The target is a bacterial HicB family antitoxin from a toxin-antitoxin system.

Target sequence: MNLADKYTYQTAWSEEDGEFVATVLEFPSLSWLDTTAATAEAELRSVVEETLEDMQRNNERIPEPFGQRSFSGKFNLRIPQSLHRDLTIEAEREGVSLNTLIVQKLASA

Starting minibinder: RKLYFNPYAFMKERFSSKEAKELSRIFFKLLEILEKELGRKLTFKEKEEILEKYFKVVEKILQ

The predicted pose of the binder on its target:
Amino acid sequence: MNLADKYTYQTAWSEEDGEFVATVLEFPSLSWLDTTAATAEAELRSVVEETLEDMQRNNERIPEPFGQRSFSGKFNLRIPQSLHRDLTIEAEREGVSLNTLIVQKLASA
Amino acid sequence: RKLYFNPYAFMKERFSSKEAKELSRIFFKLLEILEKELGRKLTFKEKEEILEKYFKVVEKILQ
């Protein structure tokens, strides 16, 4: 299995174009249009293979396949002071931590 | 259909299918001109950087 096989491909019909459009998550600048879904993905995979060879030749950083990434669930968030106050008030009223309230709101969107 | 750097889907985020196809074709011509003037092929990173600048300019002009 080569590196190009580890990326996340998607192929979808475009009614506006009358063609299938293949895309790859880790290379958002690349796409391929074709009349069959299988061909669109296969041709895009070949483009990704050639792109990886080019990037390696030029010592460019290759994007990590999304499926290999780890996520701690921790990150820093900065928000306007008024929003911070409003969320704090709501969290106190509901008897939950600020973090719990924010998680609930993000999950219900 | 050997379009190794086809930004169609990237352009579709903001433009119609017709616009995205035309803008992508123009972008390919821009890359050809730049490579001829530089006397070398552009790297993938360089093409992405040029695409971002191209997109911002076109977005301002057409919006």
């Amino acid at each position: 299995m080569n590196l190009a096989d580890k990326y996340t491909y998607q192929t979808a019909w475009s009614e506006e174009d009358g063609e299938f459009v293949a895309t790859v998550l880790e290379f958002p600048s690349l796409s391929w249009l074709d009349t069959t879904a299988a061909t669109a993905e296969a041709e895009l995979r070949s483009v990704v293979e050639e792109t990886l060879e080019d990037m390696q030749r030029n010592n460019e950083r290759i994007p990590e396949p999304f499926g290999q990434r780890s996520f701690s669930g921790k990150f820093n968030l900065r928000i306007p002071q008024s929003l911070h106050r409003d969320l704090t008030i709501e969290a106190e009223r509901e008897g939950v931590s600020l973090n719990t309230l924010i998680v609930q709101k993000l999950a219900s969107a | 259909r050997k379009l190794y750097f086809n930004p169609y889907a990237f352009m579709k985020e903001r433009f119609s299918s017709k616009e995205a196809k035309e803008l992508s074709r123009i972008f390919f011509k821009l890359l050809e001109i730049l490579e001829k003037e530089l006397g070398r092929k552009l790297t993938f990173k360089e093409k992405e950087e040029i695409l971002e600048k191209y997109f911002k300019v076109v977005e301002k002009i057409l919006q």

Every structure and every effect on binding described here is a computer prediction, not a measurement.

## Mutant 1

True or false: with binder phenylalanine 10 changed to tyrosine, the design no longer binds as well as the starting one.

Prediction: False; it binds better. Phe10 only grazes the target's Pro28 and Ser29, whereas Tyr10 rests against Ser29. The added hydroxyl may suit this partly polar spot, though no hydrogen bond appears. This mutant becomes the baseline, the best design so far.

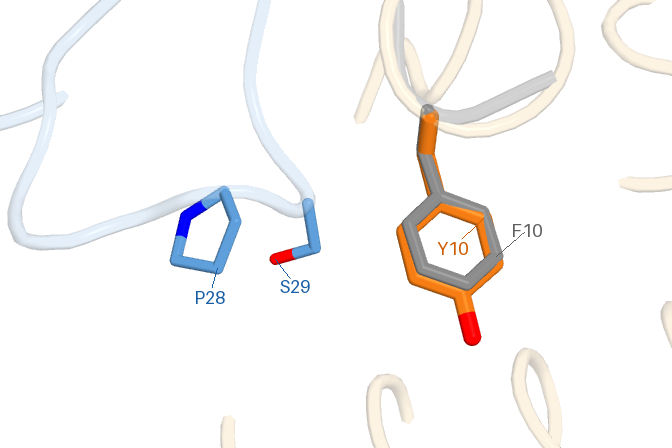
Phenylalanine 10 to tyrosine beside target Pro28 and Ser29, with the old side chain gray, the new one orange and target residues blue. These views use one predicted model apiece and draw its polar contacts as dashes; some don't hold up in repeat predictions, and the text doesn't count them.

## Mutant 2

Suppose we swap binder tyrosine 4 to asparagine and phenylalanine 27 to leucine. What happens to binding?

Prediction: Binding increases. Loop residue Tyr4 leans on the target's Glu50, while Asn4 hydrogen-bonds to it, a natural pairing of amide and carboxylate. Binder position 27, in helix 2, has no lasting target contact either way. Neither swap can be credited separately, and both enter the baseline.

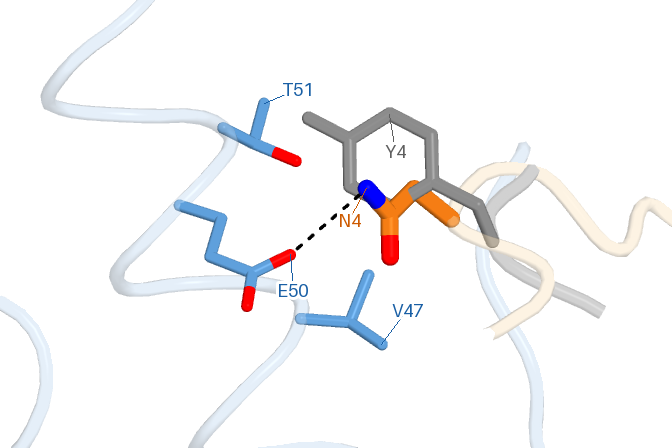
Tyrosine 4 to asparagine, with target Val47, Glu50 and Thr51.

## Mutant 3

How does changing binder leucine 3 to phenylalanine and phenylalanine 44 to tryptophan alter recognition of the target?

Prediction: Recognition worsens sharply, with no reliable placement of the binder. In the baseline, Leu3 just brushes the target's Trp32, but Phe44, in helix 3, nestles against the target's Phe27, Leu30, Thr51 and Met55. Tryptophan may fit this largely hydrophobic patch poorly, although the other swap could contribute. Neither is kept.

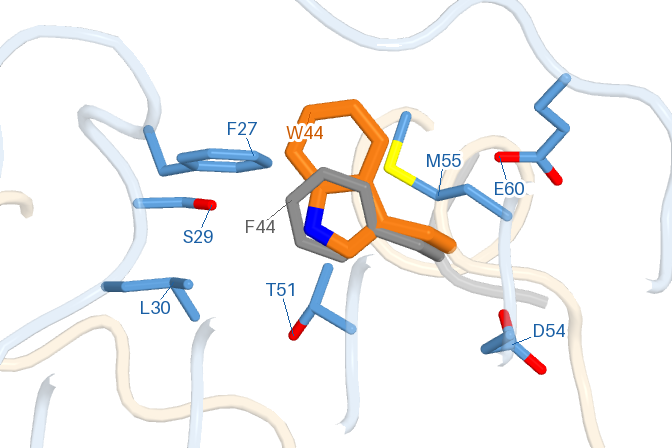
Phenylalanine 44 to tryptophan, with target Phe27, Ser29, Leu30, Thr51, Asp54, Met55 and Glu60.

## Mutant 4

Does swapping binder leucine 51 to threonine cost us anything in binding?

Prediction: Yes, a great deal of binding is lost, and the complex has no dependable arrangement. Leu51, in helix 3, lies against the target's Ser29. That modest contact hardly explains so large a loss. Leucine may also support the binder's own fold better than the shorter, polar threonine does. Leu51 stays.

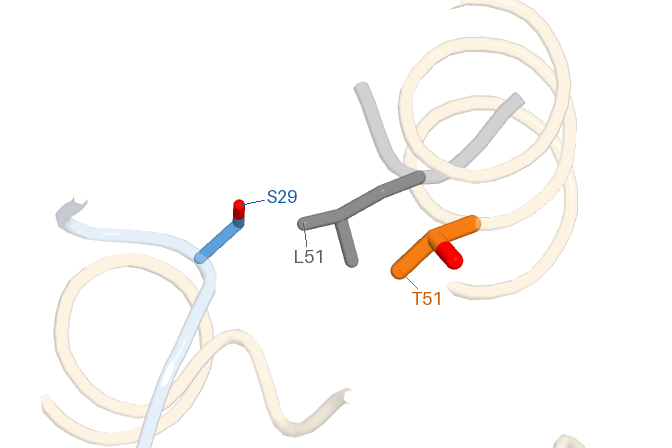
Leucine 51 to threonine, with target Ser29.

## Mutant 5

Could binder tyrosine 8 to glycine, together with phenylalanine 44 to tyrosine, give a tighter hold on the target?

Prediction: No, a far looser hold, with no trustworthy binding position. Tyr8, in helix 1, hydrogen-bonds to the target's Asp17 and packs against Asp17, Val21 and Leu33. Glycine has no side chain to do this, while Tyr44 would bring a hydroxyl to a hydrophobic patch. Either could be responsible, and both are dropped.

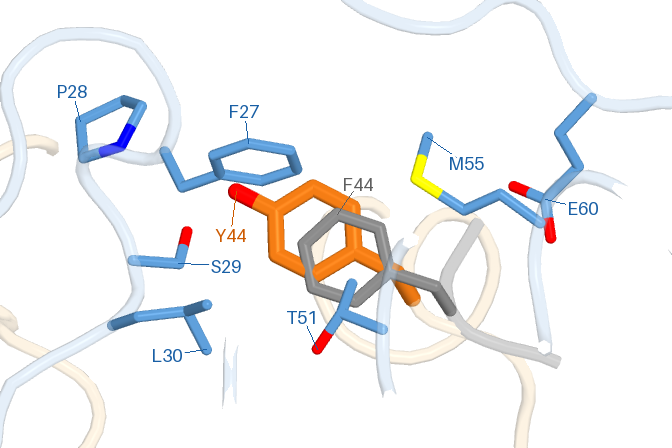
Phenylalanine 44 to tyrosine, with target Phe27, Pro28, Ser29, Leu30, Thr51, Met55 and Glu60.

## Mutant 6

What do binder phenylalanine 28 to aspartate and lysine 45 to threonine do to the interaction?

Prediction: They tighten it. In helix 3, Thr45 retains lysine's backbone hydrogen bond to the target's Glu60 and replaces its packing with a side-chain hydrogen bond. The binder's Phe44 shifts its backbone bond from target Asp54 to Glu60, and its Thr43 now packs against Glu60 instead of bonding to it.

A short hydroxyl side chain seems well placed to meet this carboxylate. Position 28 has no steady target contact, but its swap may still contribute. Both join the baseline.

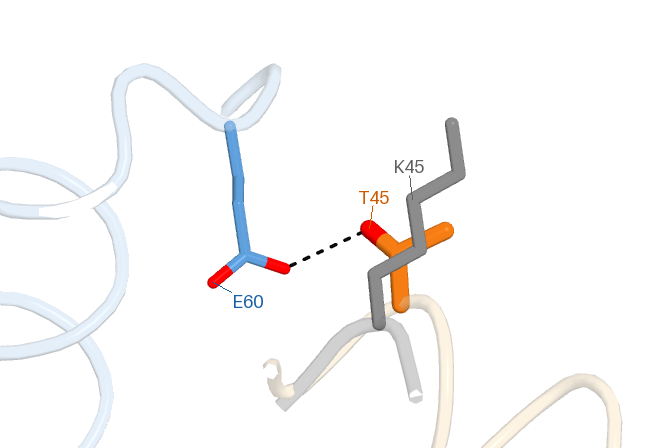
Lysine 45 to threonine, with target Glu60.

## Mutant 7

True or false: with binder phenylalanine 5 to leucine and serine 17 to threonine, the design binds less well than the baseline.

Prediction: True, much less well. Loop residue Phe5 covers the target's Ser29 and Leu30, but Leu5 reaches only Ser29. Ser17, in helix 2, hydrogen-bonds to target Glu16 and Asp17, whereas Thr17 keeps only a side-chain bond to Glu16. The binder's Lys12 gains a salt bridge to Asp17 as its Lys21 loses one to Glu19. Both swaps thin the contacts, and neither is retained.

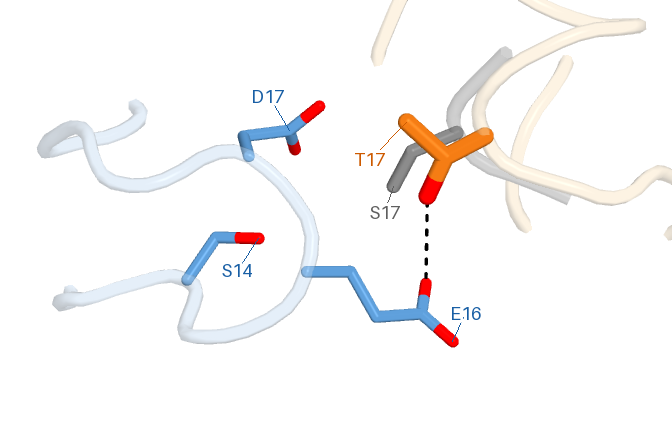
Serine 17 to threonine, with target Ser14, Glu16 and Asp17.

## Mutant 8

Suppose we introduce binder alanine 9 to serine and phenylalanine 44 to histidine. What happens to binding?

Prediction: Binding decreases steeply. Ser9, in helix 1, preserves the backbone bond to the target's Ser31, and His44 touches the same residues as Phe44. Only the packing of binder Glu48 on target Ser29 disappears, so the contacts explain little. A more polar ring may serve the hydrophobic patch poorly, but this pair cannot establish that. The baseline stands.

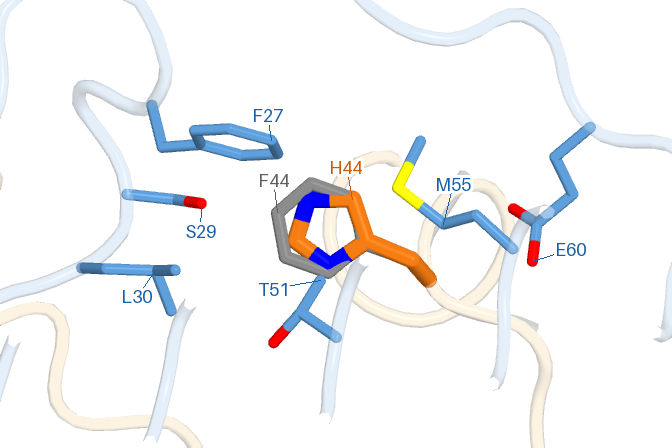
Phenylalanine 44 to histidine, with target Phe27, Ser29, Leu30, Thr51, Met55 and Glu60.

## Mutant 9

How do binder phenylalanine 44 to methionine and leucine 51 to tyrosine alter recognition?

Prediction: Recognition worsens greatly, and the binder's position becomes uncertain. Methionine is hydrophobic but lacks the flat ring that Phe44 lays on the target's patch. Tyrosine is bulkier than the leucine beside target Ser29. Either change in shape could upset the fit of helix 3, and both are discarded.

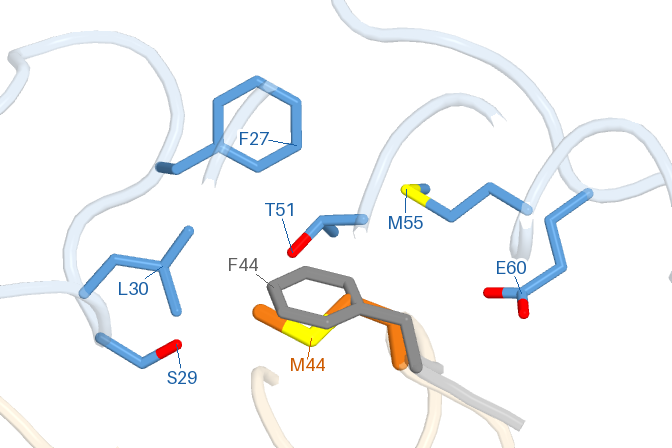
Phenylalanine 44 to methionine, with target Phe27, Ser29, Leu30, Thr51, Met55 and Glu60.

## Mutant 10

Does binder asparagine 6 to lysine cost us any binding?

Prediction: Yes, much binding is lost. Lys6 keeps this loop position's backbone hydrogen bonds with the target's Ser31 and adds packing on Ser31 and Trp32. However, binder Lys2 loses its packing on target Trp32, Phe5 on Leu30, and Glu48 on Ser29. The longer side chain may disturb how its neighbours sit. Asn6 remains.

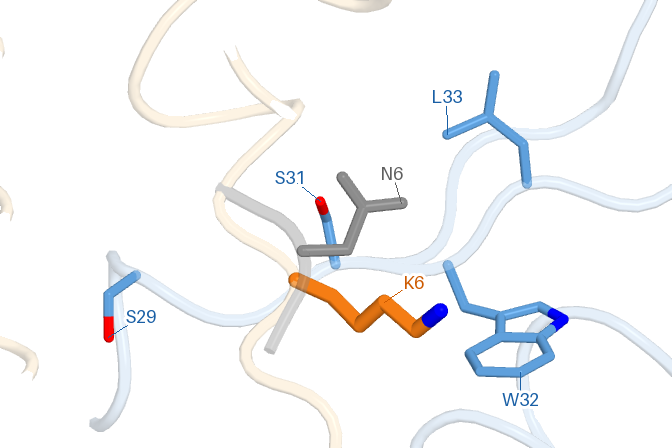
Asparagine 6 to lysine, with target Ser29, Ser31, Trp32 and Leu33.

## Mutant 11

Could binder phenylalanine 44 to glycine and threonine 45 to serine tighten the hold?

Prediction: No, the hold is far looser, and the binder docks differently. Both positions leave the target's Glu60 and hydrogen-bond to its Asp17 instead, abandoning the hydrophobic patch. Losing the ring probably removes an anchor, though the serine's share is unknown. We keep the baseline.

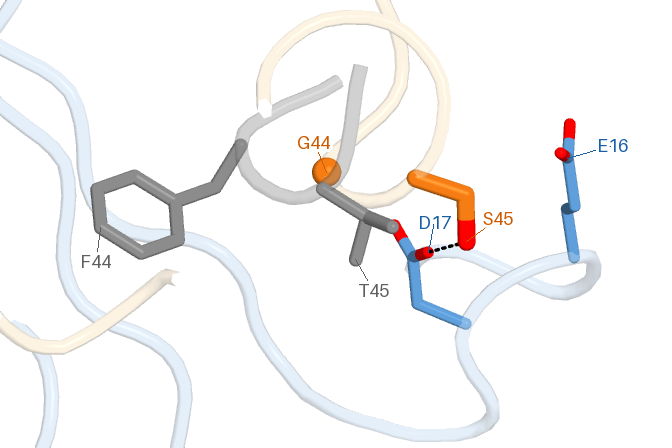
Phenylalanine 44 to glycine and threonine 45 to serine, with the old binder laid onto the new pose, near target Glu16 and Asp17.

## Mutant 12

Say what binder lysine 2 to serine does to the interaction.

Prediction: It loosens the interaction. Loop residue Lys2 lies along the target's Trp32 and hydrogen-bonds to the backbone of Leu33. Serine, presumably too short, makes no lasting contact. Binder Phe5 also loses target Leu30, and new packing of binder Asn4 on Val47 and Tyr10 on Pro28 does not compensate. Lys2 stays.

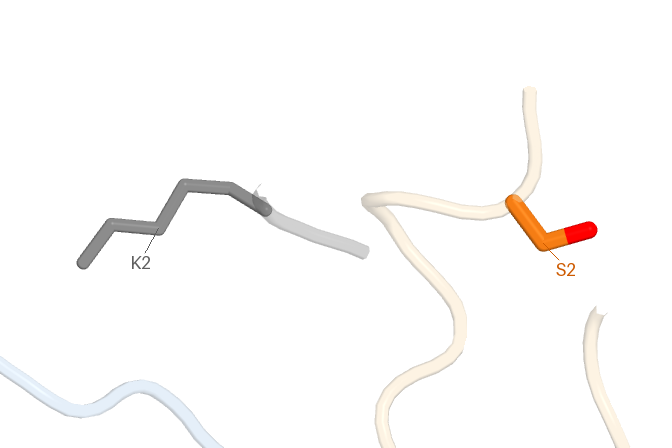
Lysine 2 to serine, with the old binder laid onto the new pose and no target residue close enough to draw.

## Mutant 13

True or false: with binder alanine 9 to asparagine and serine 17 to histidine, binding falls below the baseline.

Prediction: True, it binds less well. Asn9 keeps the backbone bond to the target's Ser31 and adds packing on Thr23. His17 touches target Glu16 and Asp17 but hydrogen-bonds only to Asp17. The lost bonds to Glu16 may matter, though the two swaps cannot be separated. Neither carries forward.

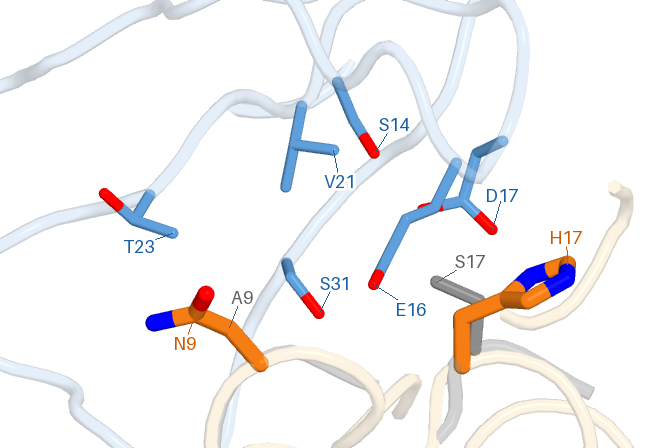
Serine 17 to histidine and alanine 9 to asparagine, with target Ser14, Glu16, Asp17, Val21, Thr23 and Ser31.

## Mutant 14

If we introduce binder serine 16 to tyrosine and phenylalanine 44 to asparagine, what happens to binding?

Prediction: Binding drops sharply, and no convincing complex emerges. Loop residue Ser16 only skims the target's Glu16, so little contact is at stake there, though tyrosine adds bulk. Asn44 offers a small polar amide to the hydrophobic patch, making it the likelier cause, if unproven. The baseline is unchanged.

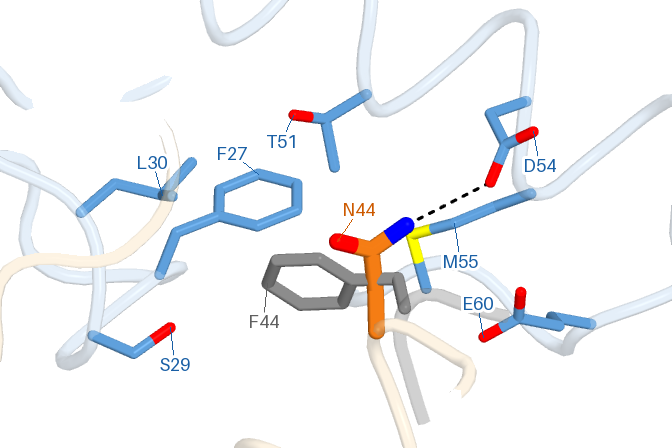
Phenylalanine 44 to asparagine, with target Phe27, Ser29, Leu30, Thr51, Asp54, Met55 and Glu60.

## Mutant 15

How do binder asparagine 6 to methionine and glutamate 48 to threonine alter recognition?

Prediction: Recognition worsens greatly. Met6 loses the backbone bonds with the target's Ser31. In helix 3, Glu48 packs against and hydrogen-bonds to target Ser29, which the shorter Thr48 scarcely reaches. Binder Lys2 also slips off target Trp32. Either swap could loosen the grip on this stretch, and both are set aside.

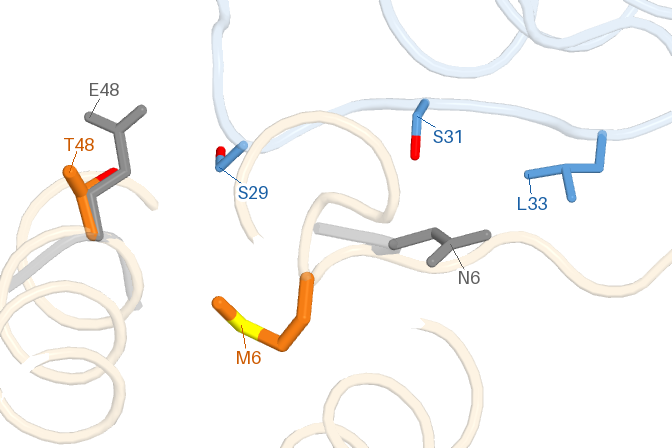
Asparagine 6 to methionine and glutamate 48 to threonine, with target Ser29, Ser31 and Leu33.

## Mutant 16

Does binder serine 17 to proline cost us anything in binding?

Prediction: Yes, binding is lost. Proline has neither a hydroxyl nor a backbone NH, so it touches the target's Glu16 without hydrogen-bonding to Glu16 or Asp17. Binder Lys12 gains a salt bridge to Asp17, while Lys21 loses its bridge to Glu19. This lone swap suggests that serine's bonds to the acidic loop matter. Ser17 is retained.

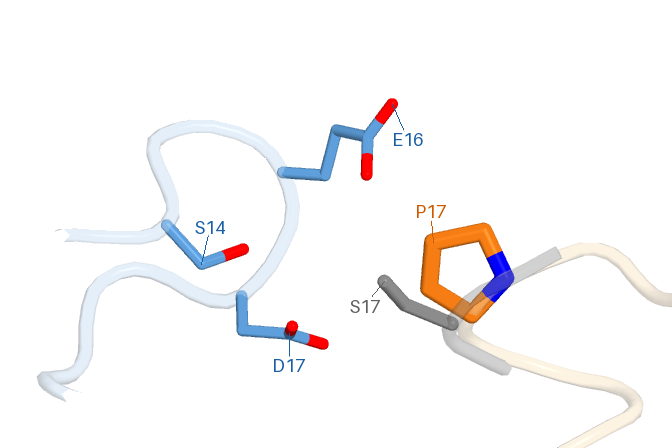
Serine 17 to proline, with target Ser14, Glu16 and Asp17.

## Mutant 17

Could binder asparagine 6 to histidine and serine 17 to isoleucine give a tighter hold?

Prediction: No, a much looser hold. His6 packs on the target's Trp32 and Val47 but loses the backbone-to-backbone bond with Ser31. Nonpolar Ile17 merely rests on target Glu16. Binder Ala9 also loses its bond to Ser31, Tyr8 its packing on Asp17, and Lys12 its salt bridge to Glu16. The new packing apparently cannot replace these contacts, and neither swap is kept.

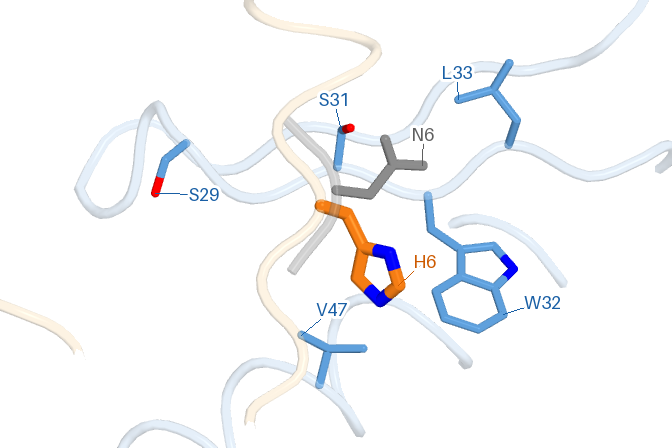
Asparagine 6 to histidine, with target Ser29, Ser31, Trp32, Leu33 and Val47.

## What the target wants

The best design is mutant 6, predicted to bind far better than the start. It carries tyrosine 4 to asparagine, phenylalanine 10 to tyrosine, phenylalanine 27 to leucine, phenylalanine 28 to aspartate and lysine 45 to threonine.

Final sequence: RKLNFNPYAYMKERFSSKEAKELSRILDKLLEILEKELGRKLTFTEKEEILEKYFKVVEKILQ

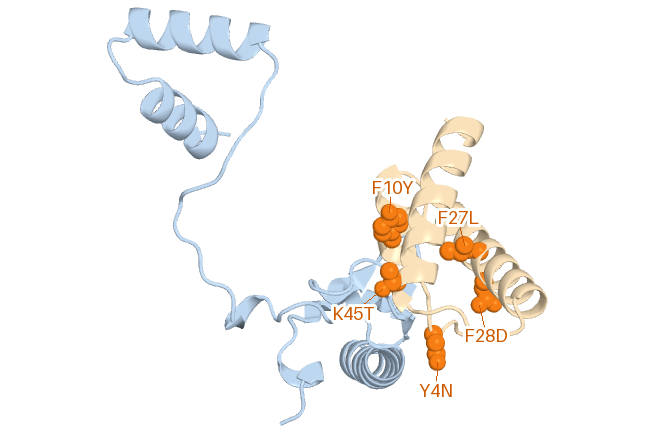
The final complex, with the target pale blue, the binder pale orange and side chains that differ from the start as orange spheres.

Along the target's stretch from Ser29 to Leu33, the predictions favor a long Lys2, aromatic Phe5, Tyr8 and Tyr10, and a compact Asn6 whose backbone pairs with Ser31. The binder's Glu48 and Leu51 meet target Ser29 from helix 3. Single swaps support the choices at positions 2, 6, 10 and 51.

At the target's acidic Glu16, Asp17 and Glu19, they favor a small hydrogen-bonding Ser17, with Lys12 and Lys21 supplying positive charge. For the target's patch of Phe27, Leu30, Thr51 and Met55, they favor Phe44, with Thr45 next door bonding to target Glu60. Every replacement for Phe44 fares far worse, although each comes with a second swap.

The predictions argue against shortening binder Lys2, enlarging Asn6, making Leu51 small and polar, or giving up Ser17's hydrogen bonds or Phe44's plain aromatic ring. They also warn against adding packing at one position at the expense of its neighbours' contacts.